User: How can a binder cover exposed aromatic rings while accommodating the arginines beside them? That is the problem at this site on small ribosomal subunit protein bS18 from Candidatus Levybacteria bacterium.

Target: MKKKQFKRPARKISVPKECYFCKEEKEPWYSDVASLQKFVTDRGKIVGRLRNGLCARHQRRLTFAIKHARIIALMPYTQRD

Starting 94-residue minibinder: GMSTVERLKLLVKRLKEILKKNKFSKDDREDIELYIRYGEAYVGMAEKGEISEKAFSKAFEALVDIVEKAAERIEKDNGKAADELMEALDEVVQ

Predicted structure:
């Protein structure tokens, strides 16, 4: 019995065409919380690469920067901290 | 044995030496320079008493892990530099 899932593509998801950090000519850094927060949901999850448009190297650097911001308590692991 | 702060200082020193000794792509050089900046920031926090031992140990472990991942990524294009990165990690992870 076939499922209907392949008949109903999801709505188009607007993904930036250019990596934010490449465009801004800057690097993710643990203390630049304003830039990092652009890529974290209200619940504190890091936005996946499919939705954020970052290149592979900047995704890697972003994840590392957010990890360190959390280690030194500049960013919460949750939205309400 | 070395303290974890002394281990991080050694890692930073070795990363700087490896950058001088080897040629890297722009992206790989920037990655290693970034890891050096993190190492220096954490050493500074530790020397000022601005970071707990627990947080410092987590930061050190995260930095070791990312350098190891970088060595694995670089290996195909620059095996000598990758070997030197792994050797530096062996020195600090006792």

Expert: Rings generally suit nonpolar partners, whereas arginines need water or polar groups. All structures and binding changes here are predicted, not measured. Substituted residues are always the binder's, and the partners they touch are the target's. Each candidate is compared with the reference, the best design so far.

User: E30 and D31 form salt bridges with R61, D31 also with R60; Y35 touches F64 and A62 touches K67. Statement: E30N, D31S, Y35K and A62G would impair recognition. True?

Expert: True, predicted recognition suffers greatly, and no reliable complex emerges. Lost charge pairing and a helix-weakening glycine may both contribute.

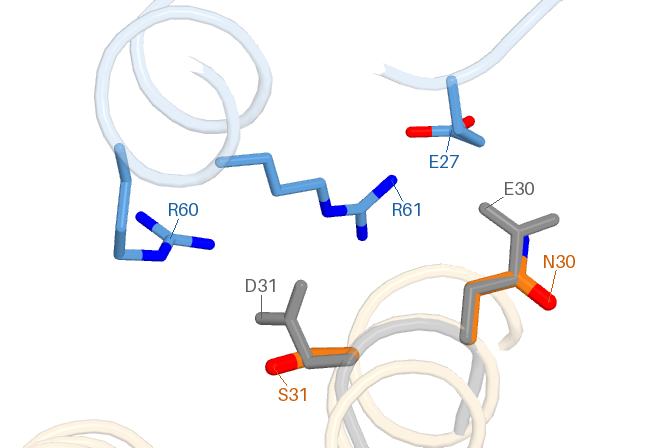
E30N and D31S overlaid on the reference pose near target E27, R60 and R61, with old side chains gray, new ones orange and target residues blue. Here and below, any dashes link polar atoms that lie close in one sampled model; the discussion ignores those that don't recur across predictions.

User: M45 lies against Y30 and I72. Would you expect M45F to loosen the hold?

Expert: No, the modelled hold is about unchanged. The ring meets the same partners, apparently adding little, so M45 stays.

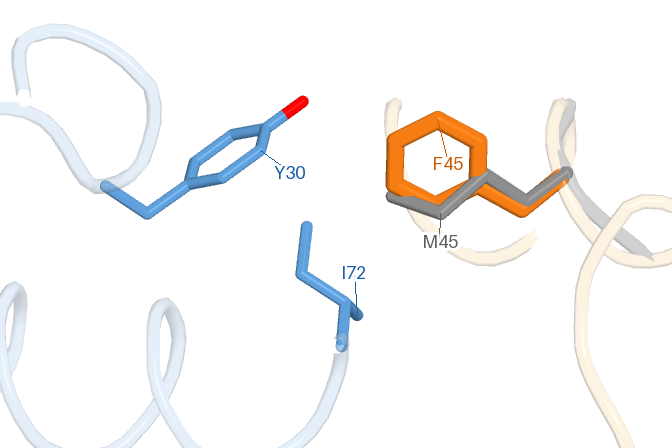
M45F beside target Y30 and I72.

User: Y38 contacts W29, Y30, F64 and H68, and hydrogen-bonds to Y30's backbone. I66 touches F64, and R73 touches R60. Any binding benefit from Y38L, I66F and R73D?

Expert: None. They are a large predicted liability, leaving the binder's placement uncertain. Losing the well-connected ring is one plausible cause.

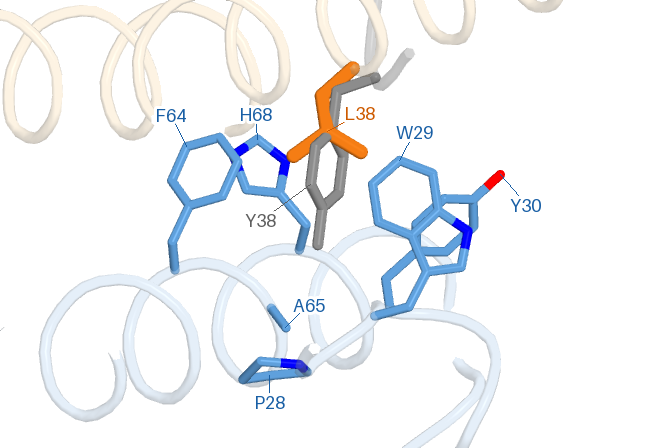
Y38L among target W29, Y30, F64 and H68.

User: Y42 rests on H68 and hydrogen-bonds to it; V43 has no steady partner. Is it true that Y42F with V43I would impair recognition?

Expert: Not true; predicted recognition improves, and this becomes the reference. F42 contacts Y30, H68 and I72. Shedding the hydroxyl may suit this largely nonpolar patch, though I43 could also contribute.

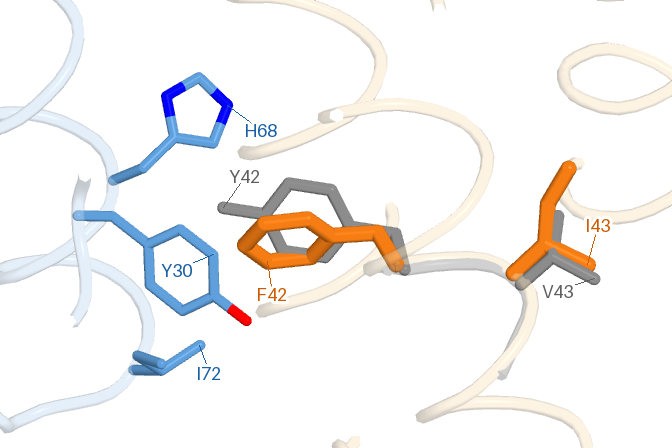
Y42F and V43I with target Y30, H68 and I72.

User: D31 pairs with arginines, R37 leans on W29, and Y38 and F42 cover the aromatic patch. Would D31E, R37Y, Y38V and F42L loosen the hold?

Expert: Yes, the computed hold loosens sharply, with no dependable arrangement. Smaller aliphatic side chains may fail to replace the two rings.

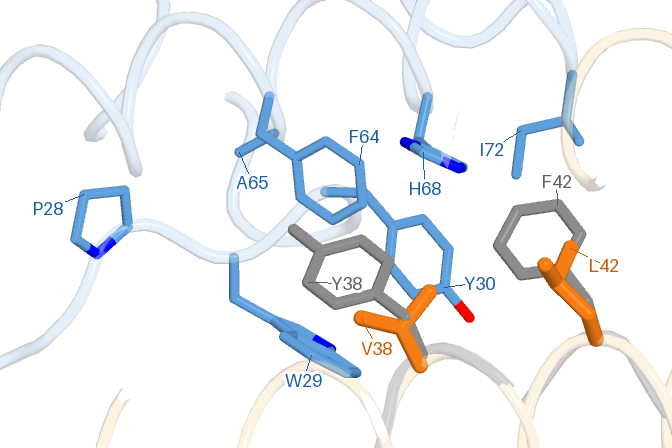
Y38V and F42L overlaid on the reference pose near target W29, Y30, H68 and I72.

User: L63 touches F64. Any binding benefit from L63Q?

Expert: Yes, a predicted benefit, and it is kept. Q63 still touches F64 and adds a hydrogen bond to H68, so its amide probably satisfies a polar group amid the rings.

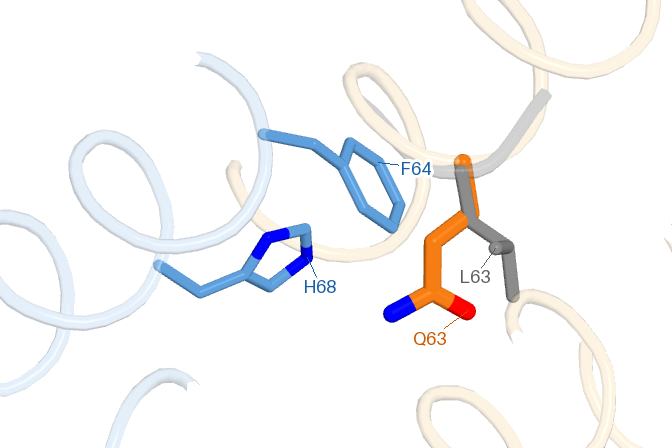
L63Q beside target F64 and H68.

User: D27 pairs with R57 and makes a backbone hydrogen bond with R61. K58 touches I71, while Y38 and F42 share Y30 and H68. Statement: D27S, Y38H, F42A and K58P would impair recognition. True?

Expert: True, predicted recognition is severely impaired, and no trustworthy pose remains. Reduced nonpolar surface and a proline within a helix are both suspects.

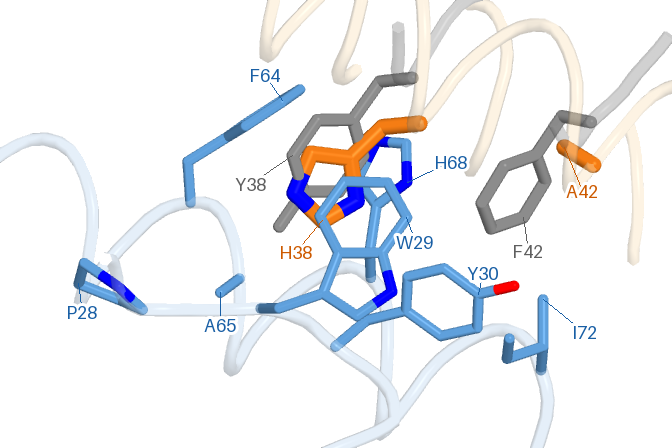
Y38H and F42A near target W29, Y30, H68 and I72.

User: Y38 hydrogen-bonds to Y30's backbone and contacts W29, Y30, F64, A65 and H68. Would Y38F loosen the hold?

Expert: Yes, the modelled hold loosens. The ring keeps its neighbors, and binder A41 now reaches Y30, but the hydrogen bond disappears, which likely explains the cost.

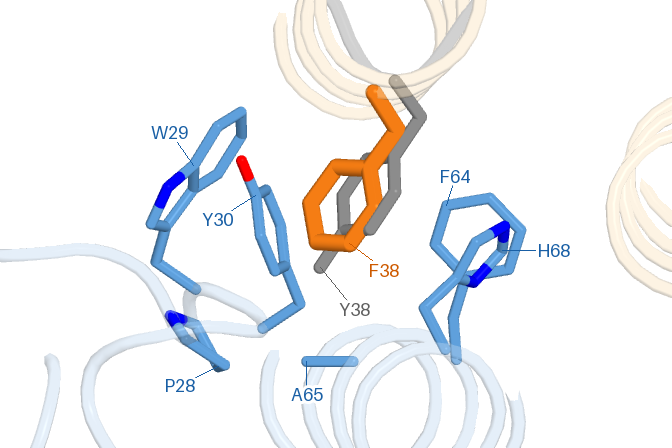
Y38F among target W29, Y30, F64 and H68.

User: The reference still has that bond. A59 grazes H68 and I71, and I66 touches F64. Any binding benefit from Y38F with A59S and I66A?

Expert: Yes, a predicted benefit, and all three carry forward. F38 keeps the ring contacts, S59 hydrogen-bonds to H68, and A66 still meets F64. Binder L34 and A41 gain contact with E27 and Y30, respectively. Since Y38F alone hurts, one or both companions apparently compensate.

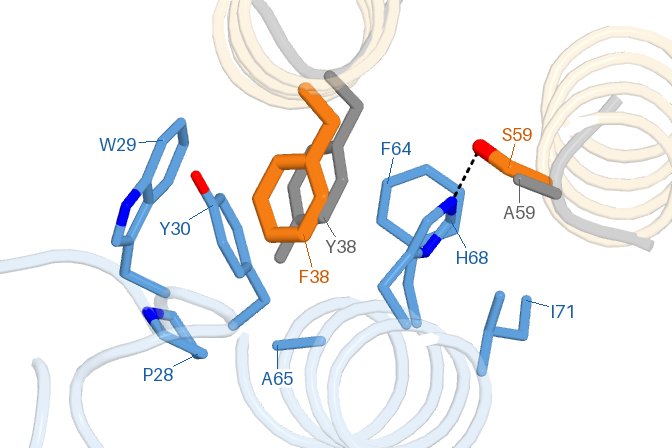
Y38F and A59S with target Y30, F64, H68 and I71.

User: F42 contacts Y30, H68 and I72; K58 meets I71; Q63 now only brushes F64 and H68; R73 adjoins R60. Would F42N, K58F, Q63M and R73Q impair recognition?

Expert: Yes, predicted recognition falls steeply, with no clear binding geometry. Small, polar asparagine may leave the nonpolar patch uncovered, though its effect is not isolated.

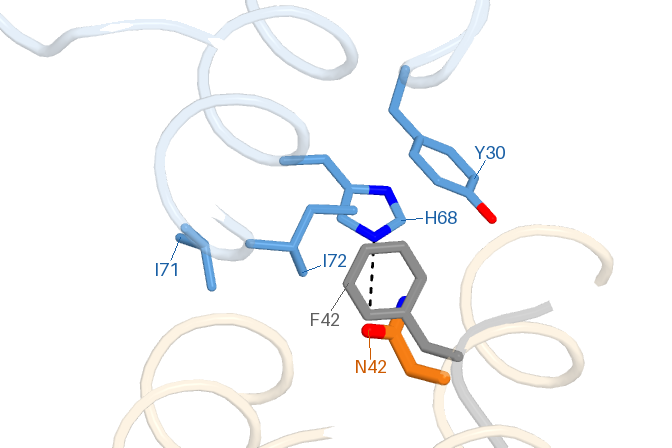
F42N near target Y30, H68, I71 and I72.

User: R37 touches W29, F38 spans the aromatic patch, and S59 bonds to H68. Would you expect R37N, F38I and S59F to loosen the hold?

Expert: Yes, the computed hold loosens greatly. N37 scarcely reaches W29, I38 misses F64 and A65, and F59 touches H68 without the hydrogen bond. Binder A41 also loses W29 and Y30, suggesting poorer coverage overall.

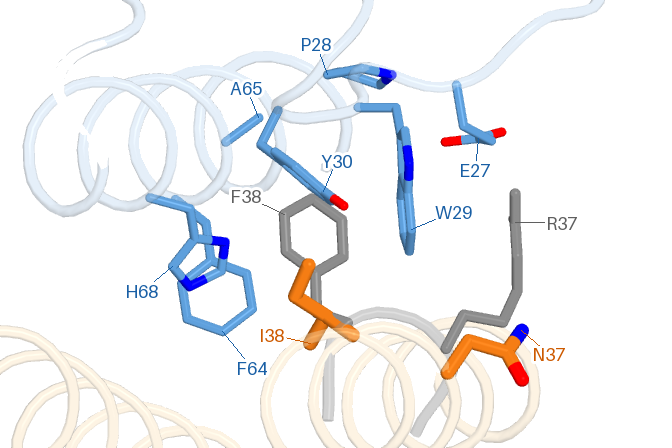
F38I and R37N near target W29, Y30, F64 and H68.

User: S59 bonds to H68, A62 touches K67, and N22 and E75 lack steady partners. Any binding benefit from N22H, S59A, A62V and E75K?

Expert: Yes, a predicted benefit, making this the reference. V62 reaches F64, K67 and H68. A59 gives up the H68 hydrogen bond while Q63 regains its own, and H22 and K75 make no steady contact. Valine may fill space better, but no substitution earns sole credit.

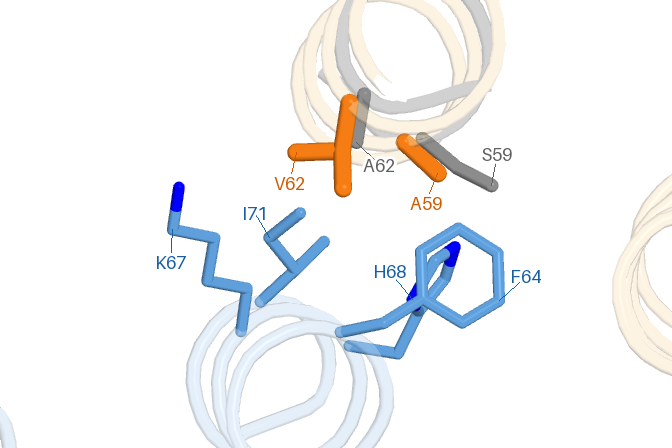
A62V and S59A beside target F64, K67, H68 and I71.

User: D27 pairs with R57, and E30 pairs with R61 close to the target's negatively charged E27. Statement: D27S and E30P would impair recognition. True?

Expert: Not true; predicted recognition stays about steady, and the reference stands. S27 keeps contact with R57 and the backbone hydrogen bond with R61, while P30 touches R61. Relief of repulsion may offset the lost salt bridges.

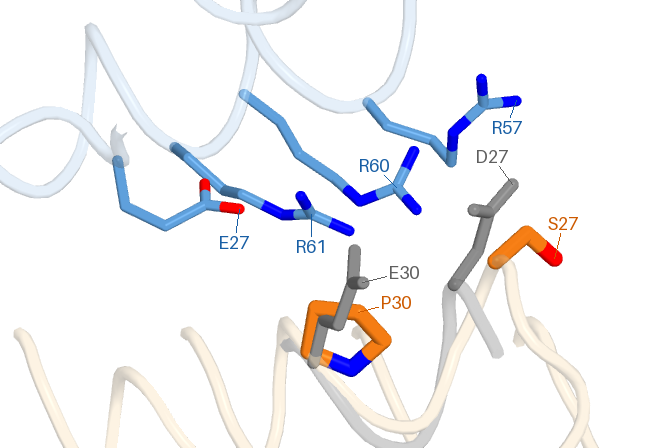
D27S and E30P near target E27, R57, R60 and R61.

User: L34 nestles against W29 and R61. Would L34E loosen the hold?

Expert: Yes, the modelled hold loosens. E34 pairs with R61 and touches F64, but leaves W29 and approaches the target's E27. Repulsion and lost nonpolar contact probably outweigh the salt bridge.

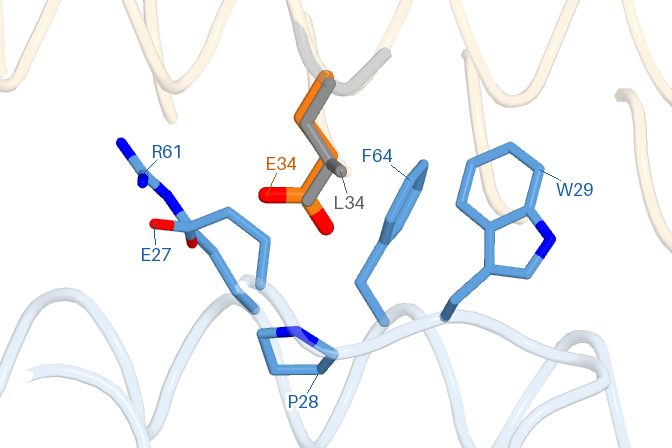
L34E among target E27, W29, R61 and F64.

User: D31 bridges R60 and R61, F38 covers the aromatic patch, and V62 meets F64, K67 and H68. Any binding benefit from D31G, F38W and V62L?

Expert: None. They are a predicted liability. W38 and L62 keep the same partners, but G31 hardly reaches R61, which also loses its bonds with binder D27 and E30. Disruption of that polar network may be responsible.

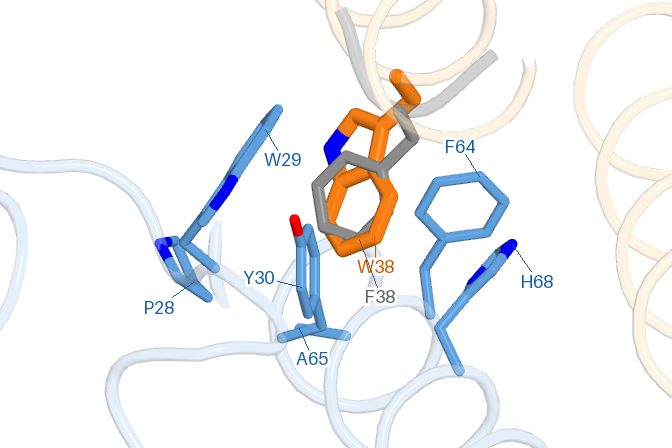
F38W among target W29, Y30, F64 and H68.

User: D27 pairs with R57, R37 touches W29, V62 meets F64, K67 and H68, and R73 adjoins R60. Is it true that D27V, R37I, V62F and R73T would impair recognition?

Expert: True, predicted recognition is far poorer. F62 might crowd the target's helix, but without a reliable complex, contacts cannot settle the cause.

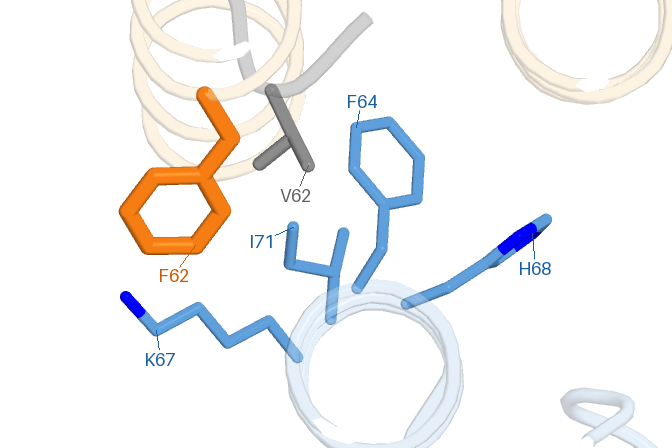
V62F beside target F64, K67, H68 and I71.

User: L34 touches W29 and R61; F42 covers Y30, H68 and I72; Q63 bonds to H68; R73 adjoins R60. Would L34F, F42N, Q63F and R73L loosen the hold?

Expert: Yes, the computed hold loosens drastically. F34 adds E27 and F64, L73 keeps R60, and N42 hydrogen-bonds to H68. However, N42 abandons Y30 and I72, and F63 loses H68. Those losses may matter more than the new salt bridges from binder D28 and D31 to R57.

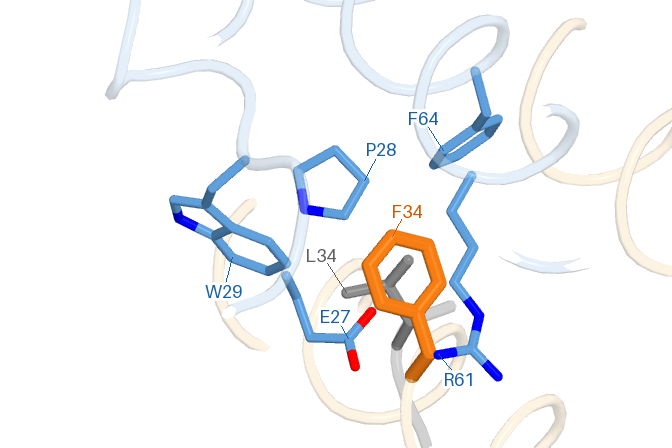
L34F among target E27, W29, R61 and F64.

User: Which design is best overall?

Expert: The one carrying N22H, Y38F, Y42F, V43I, A62V, L63Q, I66A and E75K. It is predicted to bind far better than the start, with a confidently modelled interface.

Final sequence: GMSTVERLKLLVKRLKEILKKHKFSKDDREDIELYIRFGEAFIGMAEKGEISEKAFSKAFEVQVDAVEKAAERIKKDNGKAADELMEALDEVVQ

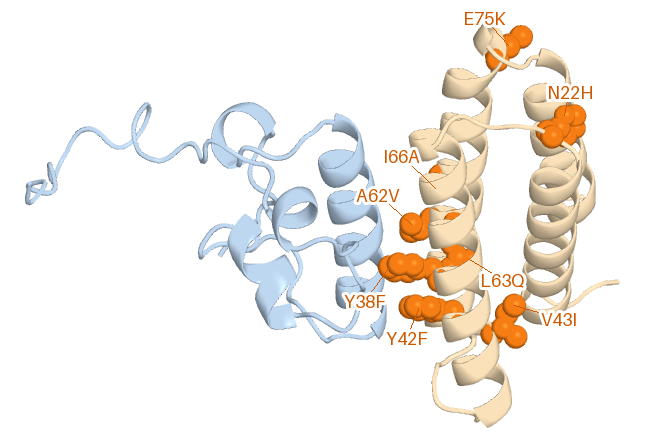
The final complex, with the target pale blue, the binder pale orange and side chains differing from the start as orange spheres.

User: What does this target want from a binder?

Expert: The predictions favor aromatic rings at binder positions 38 and 42, covering target W29, Y30, F64, H68 and I72. They favor leucine at 34, modest nonpolar side chains such as V62 and A66, and a hydrogen-bond partner for H68, such as Q63. Acidic D31 complements the target's R60 and R61, while the charges at binder 27 and 30 appear jointly dispensable.

They disfavor glutamate at 34 and removing the Y38 hydroxyl on its own. Every candidate lacking a ring at 38 or 42 also fares far worse, although each carries other substitutions too.